Fitting a minibinder to a GAF domain

How does a small helical protein hold on to a surface that mixes oily rings, charged side chains and exposed loop backbone? Burying nonpolar surface pays, but every polar group taken out of water needs a new partner. We meet this problem on a GAF domain-containing protein from Alphaproteobacteria. Every structure and every verdict on binding here comes from computation, and none from experiment.

The target sequence is: MTQRDTAQATFAQDLSNVTSEAEALEALYQLSHTLMPVRLWTVMTVDLDAGIARRAYSNMPKAYPTSGTKPIVHNDWFDIVHAQKECFVANTLADIAAVFPDHALIGSLGCASVMNLPIFEEGTLLATVNLLDAEGHFTADRVATYCDTLASPASRAMRTARDLAHVT

Our starting binder, 81 residues long, is: EKKFDYKELKELAELAEEFEELLEEGDEEAMRKFEEEFREQIKAGIVQINRFEEEGGEFTEEDREIILEIKRLYYALYGQV

A model of the two together, with the target as the first chain:
């Protein structure tokens, strides 16, 4: 059994037992971290009908805590992840600074590259999984691997989290 | 001569300190209520700080440290990642 097969089986088992959004997203983080560790890993949920976003998970909560809701900013970055349904990737701090107002905070954590993976359910954007690491980390091959590995598990985790938040 | 309302700066610094305490306690509901209650005040403070600097105003070194913490609070809560 490969490391990938073992990690995916662990994720499925963990997800079946979660009782909260935080636990569902922690299970997703553990899958992602086991297969391709990164320094900063967050989930930003999106509710297009309400026009709001929220950070629902952070592996570095002192620097990037979970948050309440905030307005969606319909900029060129958002067009890429939402309208084009593509990952956004930047591999230098200078390129991050062109797009992300929080680039100084990002740099202070030792990060200089970013990948935003959009997560869809039936064509509807649910969230982005946001991965950040040192300069040059997100090569085309790594981006493809992250997308192929995480898109379905992330959609399942997001649906589980929404179901749990709705009931509670 | 430029003037900045230091009463407002002090209030923003107190908000930054309160939030750091909430982070240490790990009370997610309290943090969410904090940001919802104070979001507009924090945003308005950042706008006023930026305007003051754009118009040639200068803060003391001590005030700049406070401003950096306030800006860090804002971007930690409302940044893109």
């Amino acid at each position: 059994m490969t490391q990938r097969d073992t990690a995916q089986a662990t994720f499925a088992q963990d997800l079946s037992n979660v009782t909260s959004e935080a636990e569902a997203l922690e299970a997703l983080y553990q899958l992602s971290h086991t297969l391709m560790p990164v320094r900063l890993w967050t989930v930003m949920t999106v509710d297009l009908d309400a026009g709001i976003a929220r950070r629902a998970y952070s592996n570095m909560p002192k620097a990037y805590p979970t948050s309440g809701t905030k307005p969606i900013v319909h900029n060129d970055w958002f067009d890429i992840v939402h309208a084009q349904k593509e990952c956004f990737v930047a591999n230098t701090l200078a390129d991050i600074a062109a797009v992300f107002p929080d680039h100084a905070l990002i740099g202070s954590l030792g990060c200089a590259s970013v990948m935003n993976l959009p997560i869809f359910e039936e064509g509807t954007l649910l969230a982005t999984v946001n991965l950040l690491d040192a300069e040059g980390h997100f090569t085309a091959d790594r981006v493809a691997t992250y997308c192929d590995t995480l898109a379905s598990p992330a959609s399942r985790a997001m649906r589980t989290a929404r179901d749990l938040a709705h009931v509670t | 001569e430029k003037k900045f309302d230091y009463k407002e700066l002090k209030e923003l610094a107190e908000l930054a300190e309160e939030f750091e305490e909430l982070l240490e306690e790990g009370d997610e509901e309290a943090m969410r209520k904090f940001e919802e209650e104070f979001r507009e005040q924090i945003k308005a403070g950042i706008v006023q700080i930026n305007r003051f600097e754009e118009e040639g105003g200068e803060f003391t070194e001590e005030d700049r440290e406070i401003i950096l913490e306030i800006k860090r609070l804002y971007y930690a809560l409302y940044g893109q990642v």

In the starting model, the binder's third helix leads into a short tail, whose terminal V81 rests among the target's Y64, F100, I106, N130 and L132. The first two helices lie along the target loop that carries P65 through T69. We compare each mutant with the working design, the best so far, and every change is made on the binder.

We begin with L77F, in the third helix, where leucine only grazes the target's R55, P65, S67 and K70. The mutant ranks lower, and the model cannot place it reliably. Perhaps the rigid ring fits less well than leucine, though such light contacts settle little.

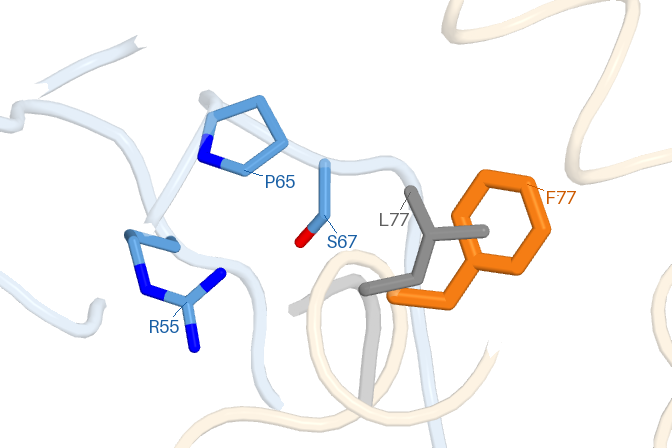
L77F laid onto the earlier pose near target R55, P65 and S67, with the old side chain gray, the new one orange and target residues blue. Here and below, any dashes link polar atoms that lie close in one sampled model; a bond that most other predictions lack is treated as absent in the text.

Y75E changes a tyrosine in the same helix that lies against the target's P101 and D102. This is computed to be favorable and becomes the working design. The glutamate contacts D102 and L105 and hydrogen-bonds to the backbone of L105, while the backbone of binder V81 gains a bond to D102. An acid beside an aspartate seems unpromising, but reaching a backbone partner probably outweighs the repulsion.

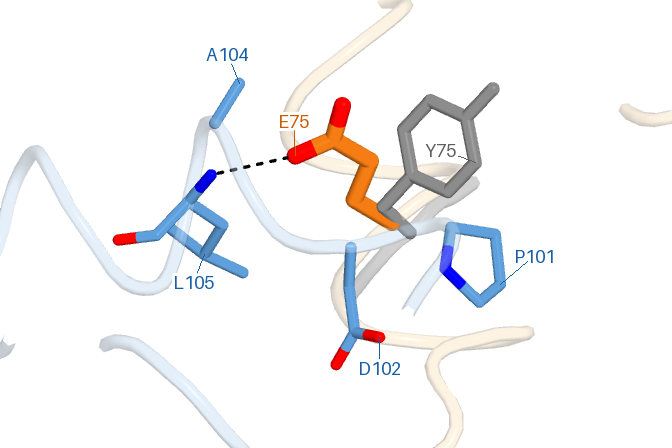
Y75E with target P101, D102, A104 and L105.

Next comes M31L+V81S. M31, in the second helix, brushes target P65, while V81 fills its largely nonpolar pocket and bonds through its backbone to target T42, R55 and D102. The ranking is essentially unchanged, so we keep the working design. Leucine still brushes P65. Serine retains the backbone bonds and the Y64 contact, loses the other packing, and adds a side-chain bond to D102, which may compensate.

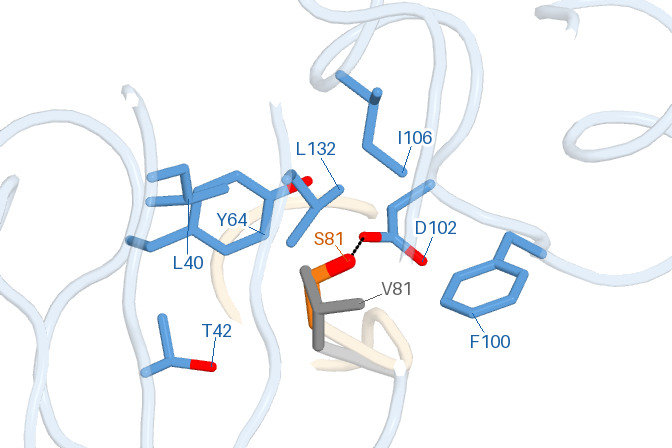
V81S with target L40, T42, Y64, F100, D102, I106 and L132.

G79D puts a side chain on a tail glycine whose backbone bonds to target K70. By the model, this mutant is far less likely to bind, and no dependable pose emerges. A nearby lysine might seem to welcome an acid, but the tail may need glycine's small size or unusual backbone freedom.

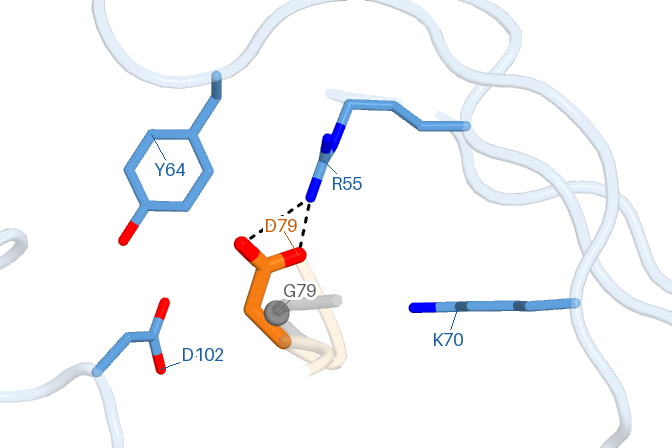
G79D with target R55, Y64, K70 and D102.

With A76S we return to the third helix, at an alanine whose backbone bonds to target R55. The change is computed to be neutral and is not kept. Serine preserves that bond and adds one to the backbone of target A63. The new bond may only repay the cost of taking a hydroxyl out of water.

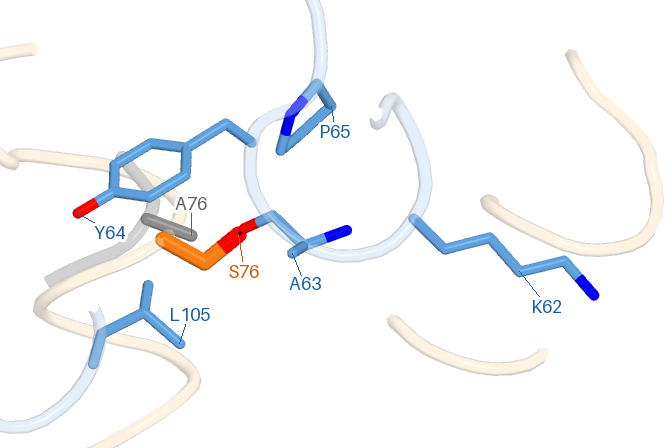
A76S with target K62, A63, Y64, P65 and L105.

E35G+E75D alters two glutamates. E35, in the second helix, lies on target S67 and G68 and bonds to the G68 backbone, while E75 bonds to the backbone of target L105. Together the changes are expected to hurt badly, and the pose becomes uncertain. Glycine has no side chain to bond with and can loosen a helix, and aspartate may fall short of L105. Either could be responsible.

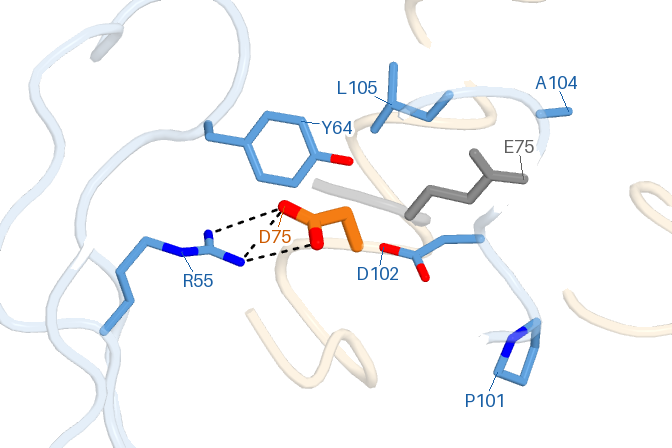
E75D with target R55, Y64, P101, D102, A104 and L105.

E54K reverses a charge in the second helix, at a residue with no persistent target contact. This mutant ranks lower. Lysine finds no partner either, yet the binder shifts: its F19 leaves target P65, L23 leaves target K62, and E35 loses its bond to G68. Local contacts do not explain why.

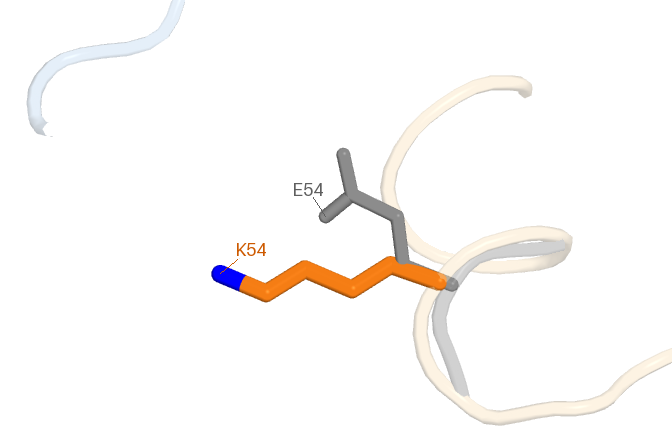
E54K, with the old binder laid onto the new pose and no target residue close enough to draw.

Now consider A76P, at the alanine whose backbone meets target R55. It is computed to be strongly unfavorable, with no trustworthy placement. Proline lacks an amide hydrogen and constrains the chain, so it plausibly distorts the end of the helix that presents this bond.

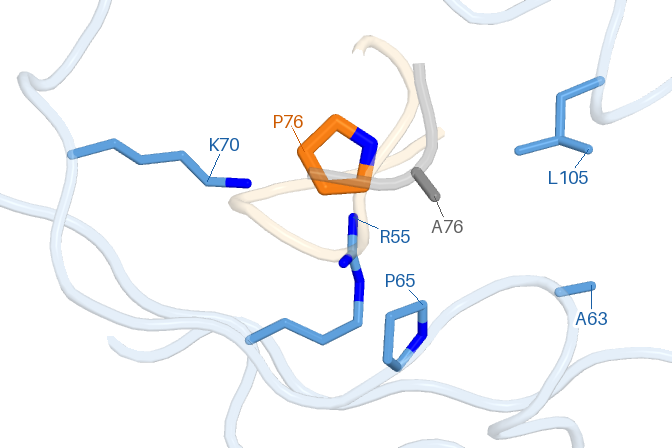
A76P laid onto the earlier pose, with target R55, A63, P65, K70 and L105.

R72E reverses the charge of a third-helix arginine that just reaches target L105. The mutant ranks far lower, and the model settles on no clear complex. So slight a contact hardly accounts for that. One possibility is that another acid near binder E75 and target D102 concentrates too much negative charge.

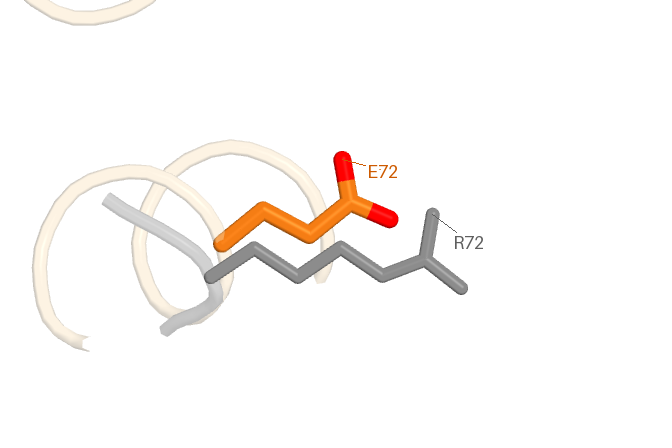
R72E laid onto the earlier pose, with no target residue close enough to draw.

In Q80M we change a tail glutamine that lies against target W77, F100 and P101 and bonds through its backbone to D102. The mutant is about as likely to bind, by the model, and the working design stands. Methionine keeps these contacts and adds target V99, but binder V81 loses its bond to D102. A flexible chain of this length seems to serve, polar or not.

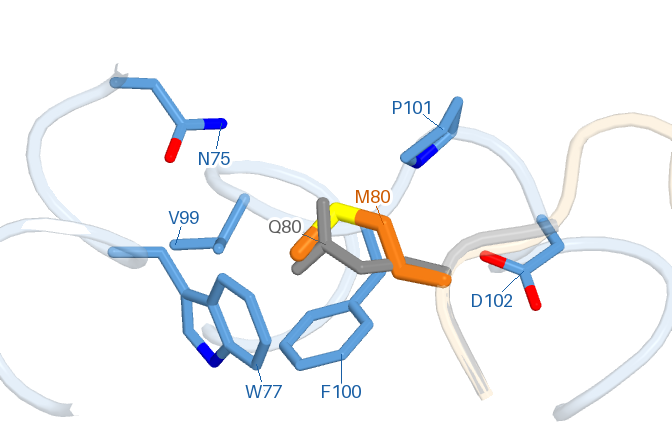
Q80M with target N75, W77, V99, F100, P101 and D102.

A76E brings an acid to the alanine that bonds to target R55. We expect it to hurt severely, according to the model, which gives no reliable pose. Since alanine and serine both fit, the space here probably suits a small, uncharged side chain.

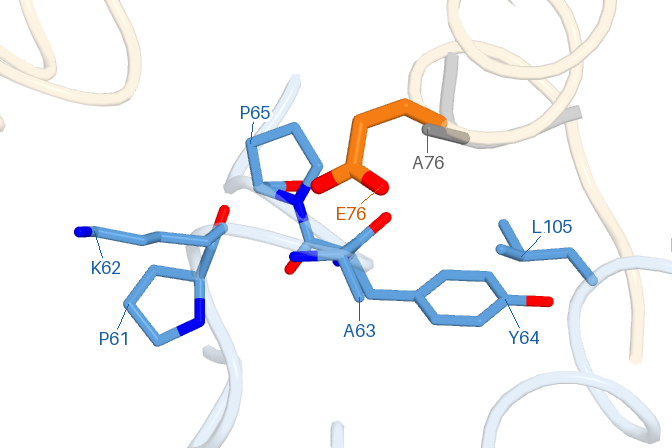
A76E laid onto the earlier pose, with target P61, K62, A63, Y64, P65 and L105.

R39A+V81I pairs a change to a second-helix arginine, bonded to the backbone of target T69, with a change to the valine in the pocket. The pair is computed to be very unfavorable, and its placement is unresolved. Alanine cannot make arginine's bond, and isoleucine may overfill a pocket that accepts valine or serine. We cannot separate these effects.

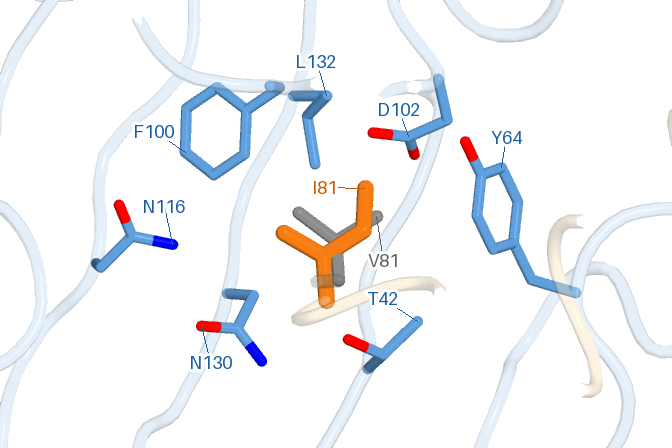
V81I with target T42, Y64, F100, D102, N116, N130 and L132.

L23Q+E35Q introduces two amides. L23, in the first helix, rests on target K62 and P65, and E35 holds its contacts with target S67 and G68. This mutant ranks higher, and we carry both changes forward. Q23 trades packing for a bond to the backbone of target P61, while Q35 keeps the glutamate's contacts without its charge. Binder E36 gains a bond to target T69, and binder L77 loses a backbone bond to K70. Neutral polar groups may suit this exposed loop, though neither change can claim the credit alone.

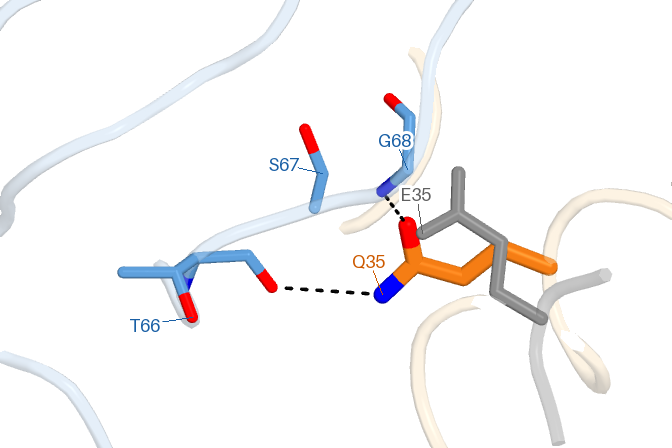
E35Q with target T66, S67 and G68.

E75A trims the glutamate that now touches target D102, A104 and L105 and bonds to the L105 backbone. The model makes this mutant much less likely to bind and cannot position it with confidence. Alanine offers neither tyrosine's packing nor glutamate's bond, which suggests that this position needs enough length to engage the target.

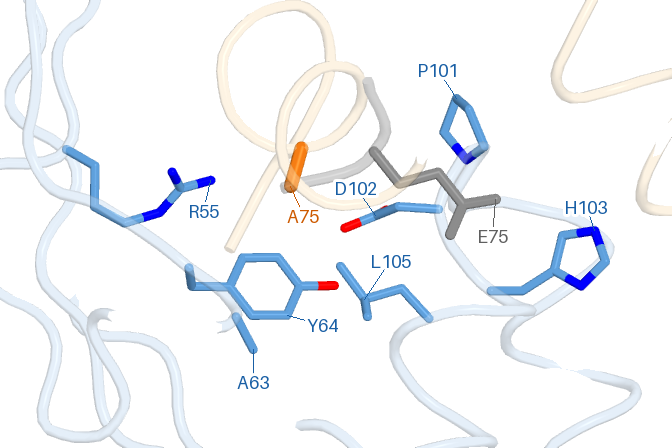
E75A with target R55, A63, Y64, P101, D102, H103 and L105.

Q35S shortens the glutamine that lies on target S67 and G68 and bonds to the G68 backbone. It is expected to help, and it joins the working design. Serine gives up the packing but keeps the bond. That bond seems to be the useful part, and a short side chain may make it with less loss of freedom.

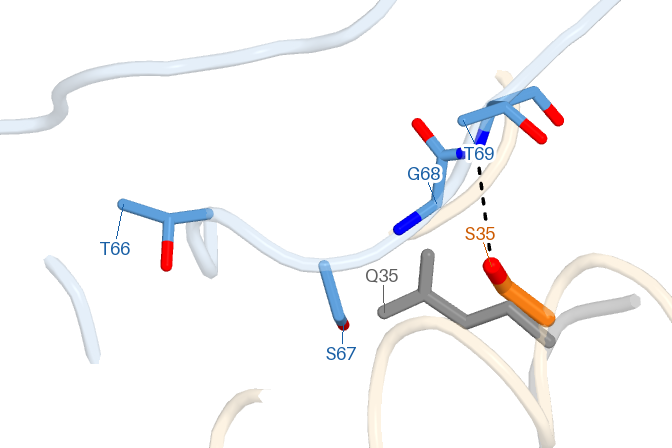
Q35S with target T66, S67, G68 and T69.

M31F+L68F places rings in the second and third helices, where neither old residue now has a lasting target contact. The result ranks much lower. F31 only skims target T66 and S67, and F68 makes no steady contact. The interface offers little explanation, though the added bulk might disturb the binder's own packing.

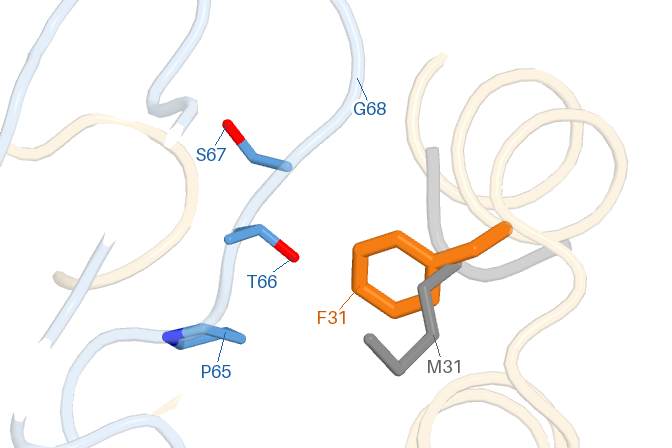
M31F with target P65, T66, S67 and G68.

R51K+Q80F combines a second-helix arginine that has no regular target contact with the tail glutamine beside target W77, F100, P101 and D102. Computation finds the pair highly unfavorable. The binder adopts a different pose, with F80 against target M44, A53 and W77, no bond from it to D102, and K51 still unengaged. A rigid ring may not fit where glutamine and methionine do, but R51K could also contribute.

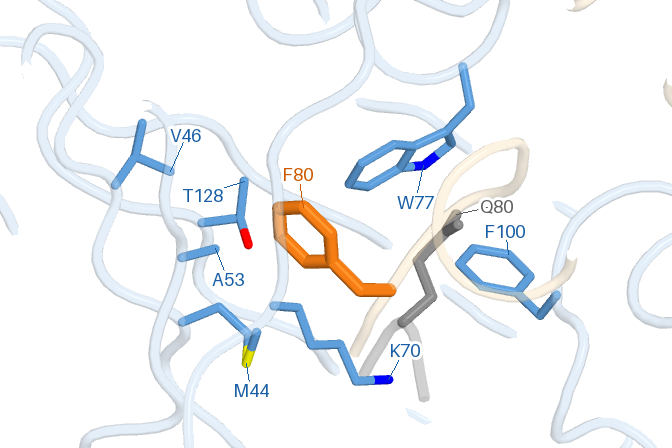
Q80F with target M44, V46, A53, K70, W77, F100 and T128.

The best design overall is therefore L23Q+E35S+Y75E. It ranks far higher than the start, and its interface is predicted with confidence. In this model Q23 bonds to the backbone of target K62, and binder R39 rests against target P71.

Its sequence is: EKKFDYKELKELAELAEEFEELQEEGDEEAMRKFSEEFREQIKAGIVQINRFEEEGGEFTEEDREIILEIKRLYEALYGQV

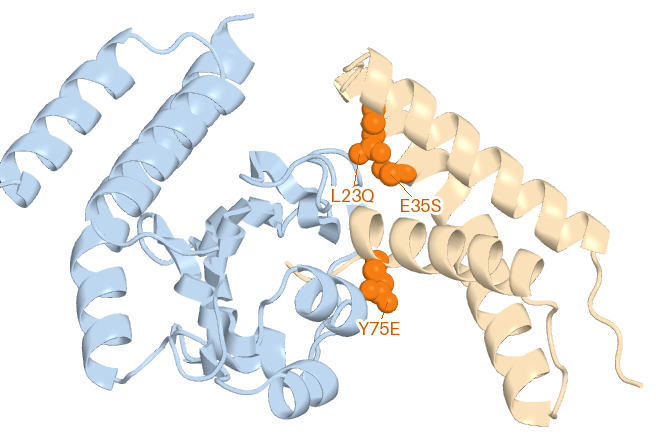
The final complex, with the target pale blue, the binder pale orange and side chains that differ from the start as orange spheres.

So what does this target want? The predictions favor a binder whose backbone at 76, 79, 80 and 81 bonds to target R55, K70, D102 and T42. That goes with alanine or serine at 76, glycine at 79, a flexible glutamine or methionine at 80, and a compact valine, or possibly serine, at 81. They favor glutamate at 75, reaching the target's L105 backbone, with arginine kept at 72 and leucine at 77. Along the target's loop from P61 to T69, they favor polar partners, with serine at 35, glutamine at 23 and glutamate at 36, while binder F19 covers P65.

The predictions argue against proline or glutamate at 76, aspartate at 79, alanine at 75, phenylalanine at 77, and charge reversal at 54 or 72. Extra bulk at 31, 68, 80 or 81 and the loss of R39 are also suspect, though we see those only in paired changes.